Target, a bacterial cupin domain-containing protein: MEQLVEVINLWADEEGVSHFRDIKIPLNAHPMGGALSEPLKTSGLWFRQTEENQDLGWHPAPRRQLVVTLSGGVAELTASDGEARLIHPGDIVLVEDTFGQGHKSKAFDGLPRNSIFIALED

Starting minibinder, 81 residues: MSPEERLEAILRERGLVVLQAVVVKNKKGDVHLARAVPPSSASSSSSDADDRYFLVRVFPDGRYRVEEISKEQYEYLYNFI

The site combined target loop residues, chiefly D55 to R63, with a largely hydrophobic strand surface that included W46, V67, L77, V95 and F117. The binder's first strand ran along the loop, and its C-terminal tail reached toward the strands. All structures and outcomes were computed, and none was confirmed by experiment. Each mutant was compared with the parent sequence, meaning the best design up to that point.

N79D/I81T changed the binder's tail, where N79 touched target W46, R48 and R63, and I81 lay against target V67, L77, V95 and F117. Scoring the mutant suggested poorer binding. D79 formed a salt bridge with target R48 but lost W46 and R63, while T81 hydrogen-bonded to target Q65 and lost L77. The new polar contacts probably did not repay the lost packing.

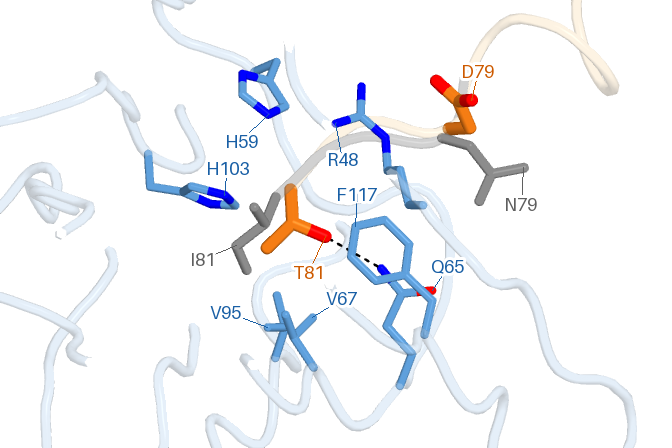
N79D/I81T near target R48, Q65, V67 and F117, with old side chains in gray, new ones in orange and target residues in blue. In every panel, a dashed line is a polar contact in that particular model; some don't hold up in repeat predictions, and the text doesn't count them.

Q20L/F59Y replaced Q20, which grazed target P60 from the first strand, and F59, a third-strand residue with no stable target contact. Grafting the pair onto the parent sequence improved its predicted grip, and both mutations were carried forward. L20 packed against target P60, while Y59 made no lasting contact. A nonpolar side chain on the proline ring was a plausible cause, although neither mutation was tested alone.

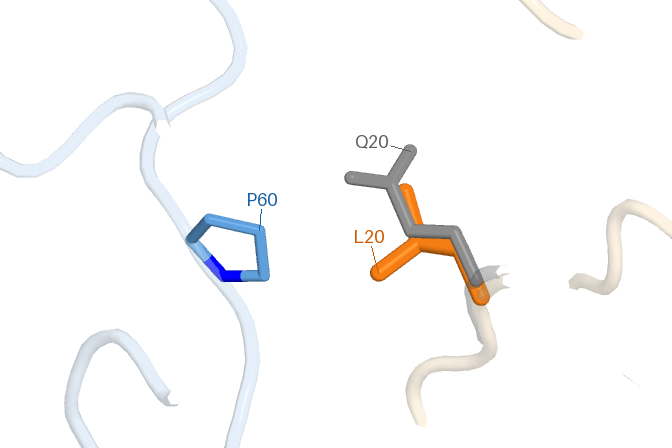
Q20L beside target P60.

L20Q/N79S reverted the leucine on target P60 and shortened the asparagine that met target W46, R48 and R63. Predicted binding was impaired. Q20 only brushed P60. S79 kept W46 and R63, but binder F80 took over the R48 contact and left target L56, and binder I81 left target V67. Either the reversion or the rearranged tail could have been responsible.

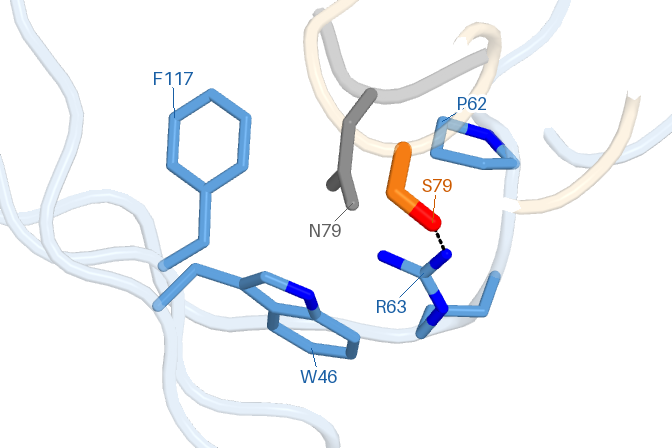
N79S among target W46, P62, R63 and F117.

K25P/F80N replaced K25, whose backbone paired with that of target D55, and F80, which rested on target L56 and H59. Following these mutations, the binder was expected to bind far less tightly. It could not be placed reliably on the target. Proline lacks an amide hydrogen and may have disrupted the backbone pairing, while asparagine offered little substitute for an aromatic ring.

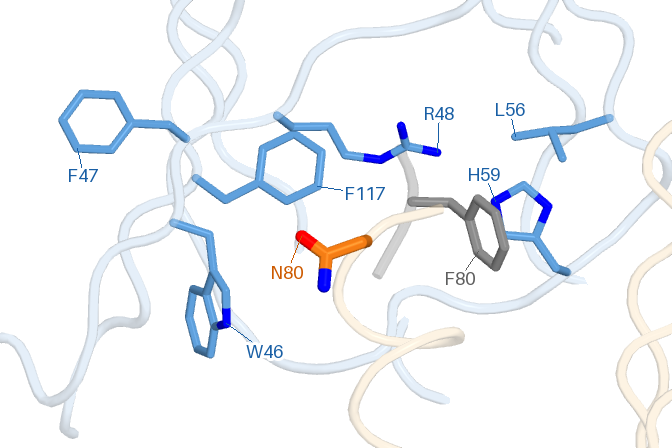
F80N laid onto the parent's pose, near target W46, R48, L56 and H59.

L20K/V23L altered the first strand, where L20 lay on target P60 and V23 shared a backbone hydrogen bond with target G57. Scoring suggested much poorer binding. L23 kept that bond, but K20 hardly reached P60, and binder I81 lost its backbone bond to target H59. Lysine probably suited the proline poorly, and leucine favors a strand less than valine does.

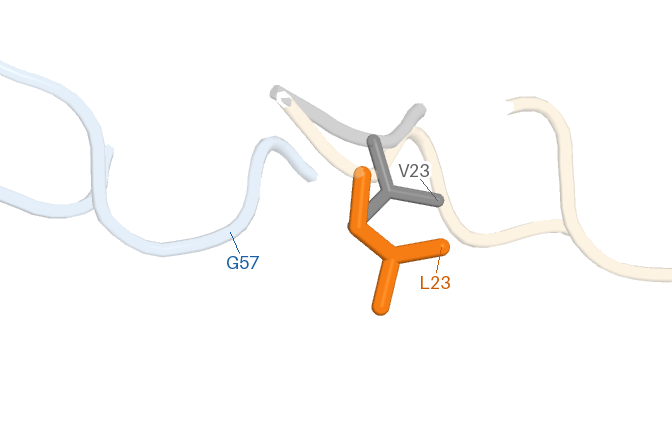
V23L beside target G57.

Y78L/N79P removed the tyrosine that bonded to the backbone of target P60 and leaned on P62, along with the asparagine contacting target W46, R48 and R63. Grafting these mutations onto the parent sequence greatly loosened its modelled grip. No dependable pose emerged. Both side chains lost the ability to hydrogen-bond, and proline may also have distorted the tail.

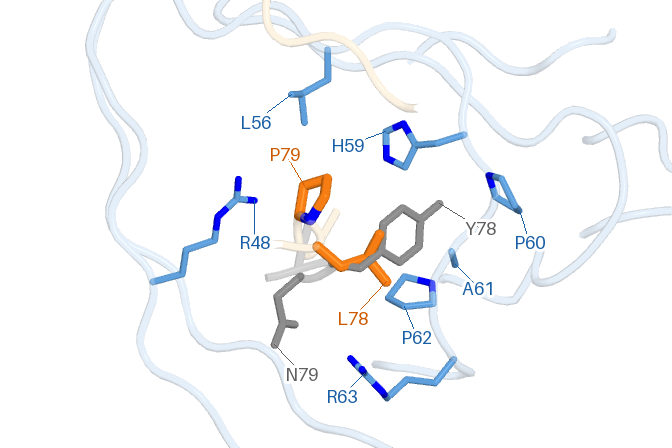
Y78L/N79P near target R48, P60, P62 and R63.

E75N/N79Q changed E75, a third-helix residue that skimmed target R63, and lengthened N79 at target W46, R48 and R63. Computed binding was severely impaired. Q79 retained those partners, N75 had no steady contact, and binder I81 lost target V95. Removing a negative charge near R63 may have mattered, but these modest changes did not explain so large a decline.

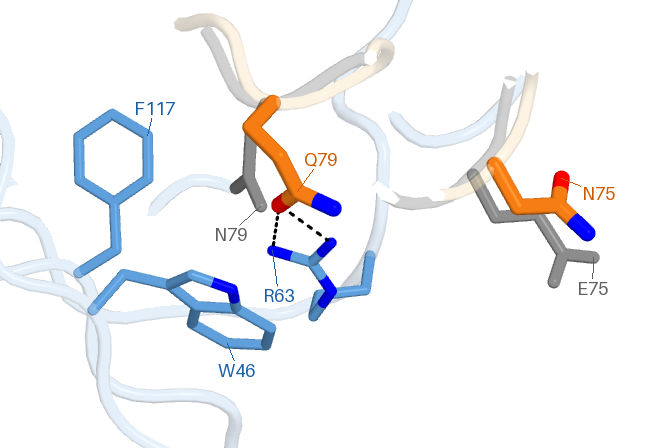
E75N/N79Q with target W46, R63 and F117.

V22P/I81Q replaced the strand valine lying on target H59 and the terminal isoleucine, which in this parent sat among target V67, L77, V93, V95 and F117. Following the change, the binder was predicted to bind much less tightly. Its position on the target was uncertain. Proline may have deformed the strand, and glutamine was probably too polar for that hydrophobic pocket.

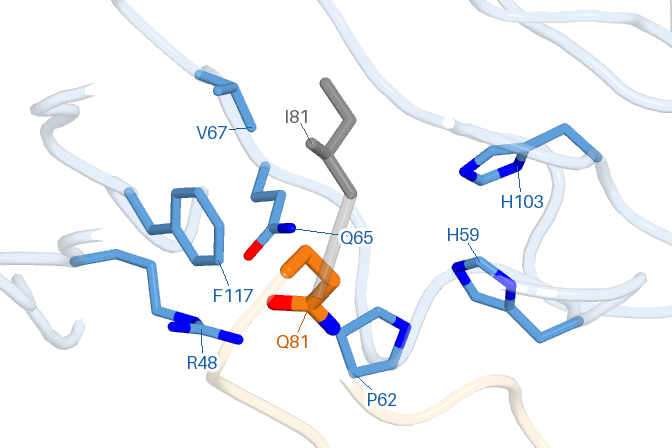
I81Q laid onto the parent's pose, near target H59, Q65, V67 and F117.

V23D/I81Y changed the valine paired with the backbone of target G57 and the isoleucine in the target's hydrophobic pocket. Scoring pointed to far poorer binding. Both new residues nevertheless kept the old contacts, and binder F80 gained a backbone bond to target Q65, so the contacts gave no explanation. Aspartate's low strand propensity and crowding by the tyrosine ring were possible causes.

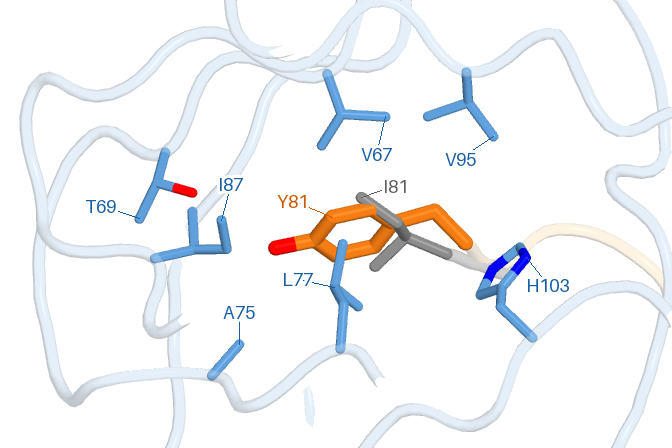
I81Y among target V67, L77, V95 and H103.

L20Q/A21P replaced the leucine on target P60 and the adjacent alanine, which lightly touched target W58. Introducing the pair into the parent sequence loosened its predicted grip. Here Q20 did pack on P60, P21 still grazed W58, and binder I81 gained target H103. Lost contacts were thus not the evident cause; a more polar partner for P60 or strain from proline may have contributed.

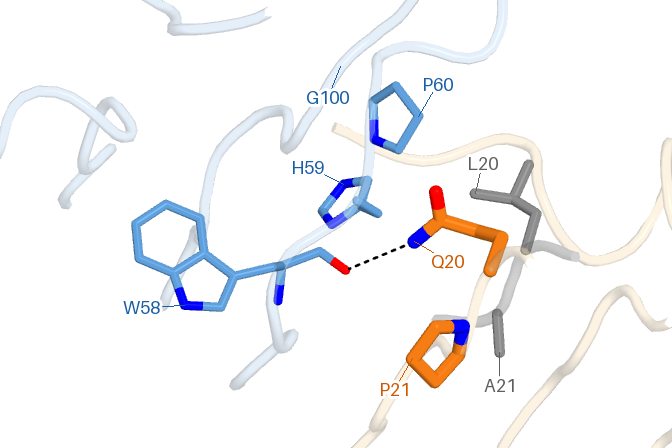
L20Q/A21P with target W58, H59 and P60.

N79H/I81Q altered the asparagine at target W46, R48 and R63 and the isoleucine in the pocket. Modelled binding was strongly impaired. H79 added packing on target F117 but lost the R63 hydrogen bond. Q81 bonded to target R113 while giving up V93, V95 and F117. The missing R63 bond and the cost of burying an amide were both plausible reasons.

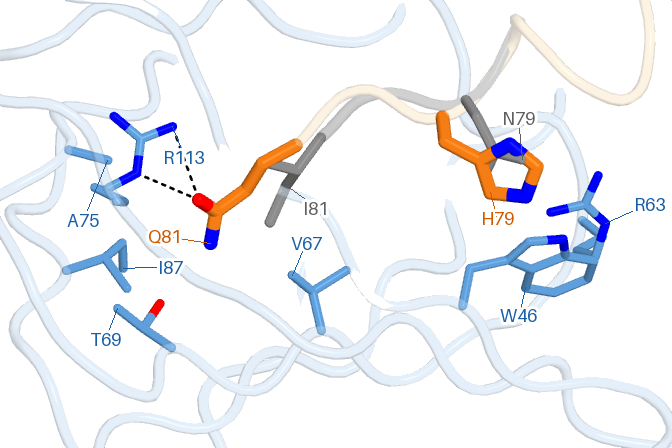
N79H/I81Q near target W46, R63, V67 and R113.

L20F/A21K enlarged the leucine against target P60 and the alanine at the edge of target W58. Following these mutations, much weaker binding was expected. No trustworthy placement was obtained, so new contacts could not be assigned. The larger side chains may have crowded the target loop or disturbed the binder's own fold.

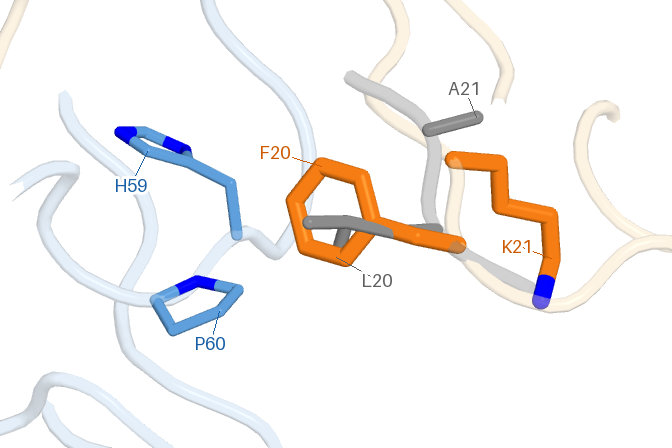
L20F/A21K beside target H59 and P60.

V24S/I81L replaced the strand valine resting on target L56 and the isoleucine among target V67, L77, V93, V95 and F117. Scoring suggested far better binding, and this mutant became the parent sequence. S24 only brushed target E51, D55 and L56. L81 kept the backbone bonds to target H59 and S105 and packed on just V67 and L77, so added packing at these positions did not explain the gain. Serine may have suited its acidic neighbors, or leucine may have fitted with less strain, but their effects were not separated.

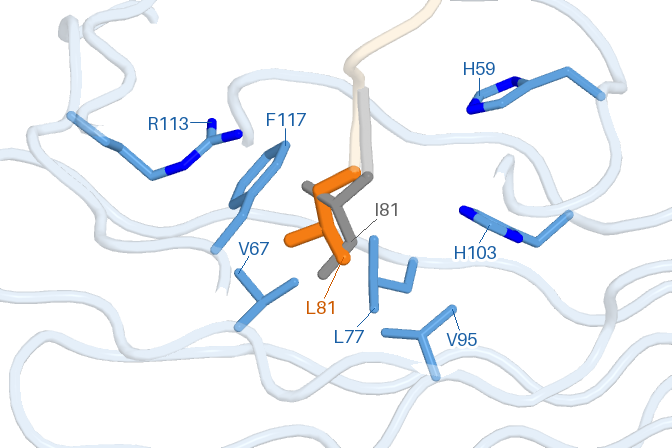
I81L among target H59, V67, L77, V95 and F117.

G29E/N79S changed a loop glycine without stable target contact and N79, which now touched target F117 as well as W46, R48 and R63. Grafting both onto the parent sequence loosened its computed grip. E29 found no steady partner, and S79 kept only R63. Binder F80 again moved from target L56 to R48, and binder L81 left target V67 and L77. This recurring shift suggested that asparagine helped to position the tail.

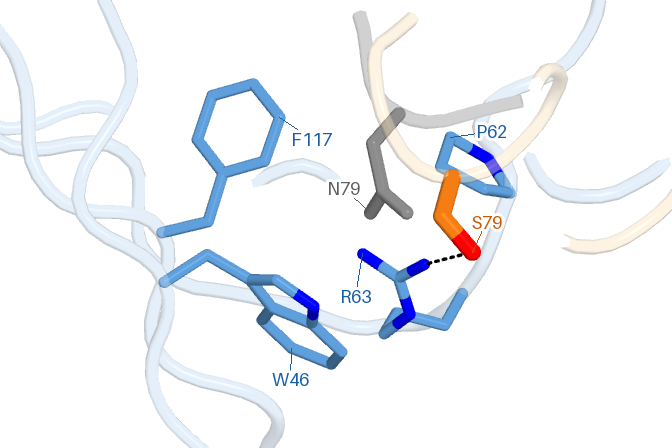
N79S with target W46, P62, R63 and F117.

K25R/F80M replaced the lysine paired with target D55 and the phenylalanine on target L56. Predicted binding under these mutations was impaired. R25 preserved the D55 contacts, whereas M80 lay on target W46 instead of L56, and binder L81 lost its backbone bond to target H59. A flexible methionine may have braced the tail less well than a rigid ring.

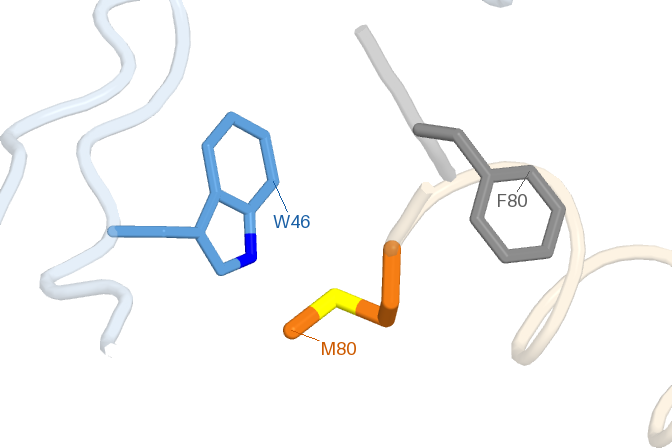
F80M beside target W46, with the parent laid onto the mutant's pose.

N79G/F80Q removed the asparagine at target W46, R48, R63 and F117 and the ring on target L56. Following the change, the binder was predicted to bind less tightly. G79 made only a backbone bond to R63, and Q80 skimmed W46 and R48. Binder V22 and L81 gained target L56, but L81 lost target V67 and binder L20 lost target P60. A more flexible, more polar tail probably seated the binder differently.

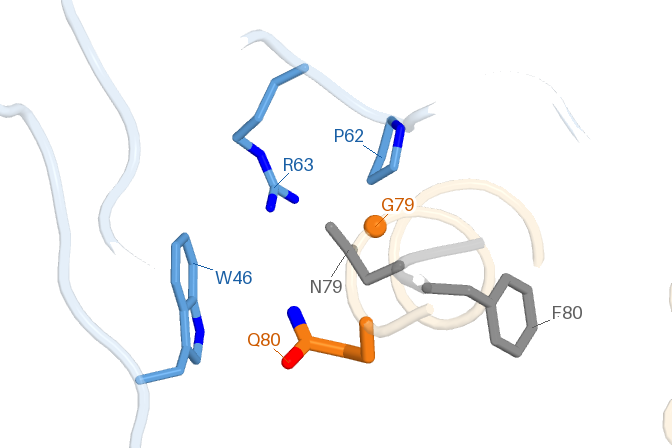
N79G/F80Q near target W46, P62 and R63, with the parent laid onto the mutant's pose.

V23T/Y78E changed the valine paired with target G57 and the tyrosine that lay on target H59 and P62 and bonded to the P60 backbone. Scoring suggested much poorer binding. T23 kept the pairing. E78 retained P62 and formed a salt bridge with target R63 but lost H59 and P60, and binder L81 also lost its bond to target H59. The charge pair apparently could not offset the loss of the ring and hydroxyl, although T23 may have shared the cost.

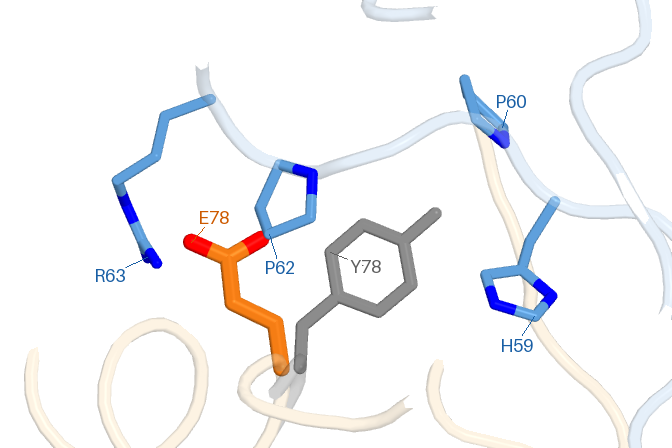
Y78E with target H59, P60, P62 and R63.

The best design carried Q20L/V24S/F59Y/I81L. It was predicted to bind far better than the starting design, and its interface was modelled with confidence.

Final sequence: MSPEERLEAILRERGLVVLLAVVSKNKKGDVHLARAVPPSSASSSSSDADDRYFLVRVYPDGRYRVEEISKEQYEYLYNFL

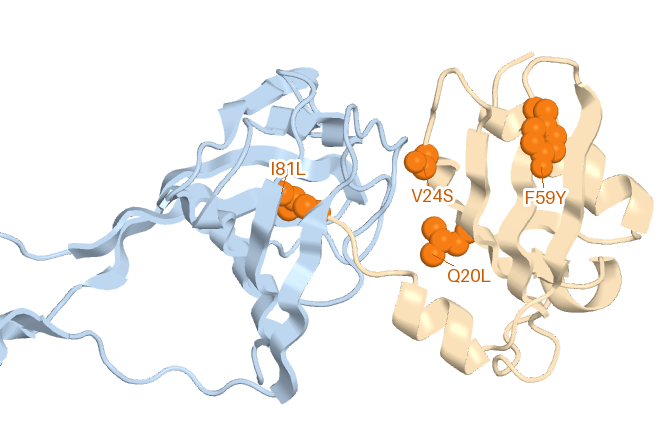
The final complex, with the target in pale blue, the binder in pale orange and side chains that differ from the start as orange spheres.

Overall, the predictions favored a binder that paired a strand with the target loop and anchored its tail in the hydrophobic pocket. Along that strand and just beyond it, they favored leucine at binder position 20 against target P60, valine at 22 against target H59, and backbone hydrogen bonds from 23 and 25 to target G57 and D55. Keeping the G57 bond was not sufficient, since every mutant that replaced V23 retained it and still fared far worse.

In the binder's tail, the predictions favored tyrosine at 78 for target H59, P60 and P62, the short amide of asparagine at 79 for target W46, R48 and R63, and phenylalanine at 80 for target L56. Position 81 did best with an aliphatic side chain against target V67 and L77, particularly leucine combined with serine at 24.

Because mutations came in pairs, individual liabilities remained inferences. The predictions disfavored mutants with proline in the contacting segments, charged residues in the first strand, a polar or aromatic residue at 20 or 81, or any of the tested replacements at 78 to 80, even those that gained a salt bridge to a target arginine.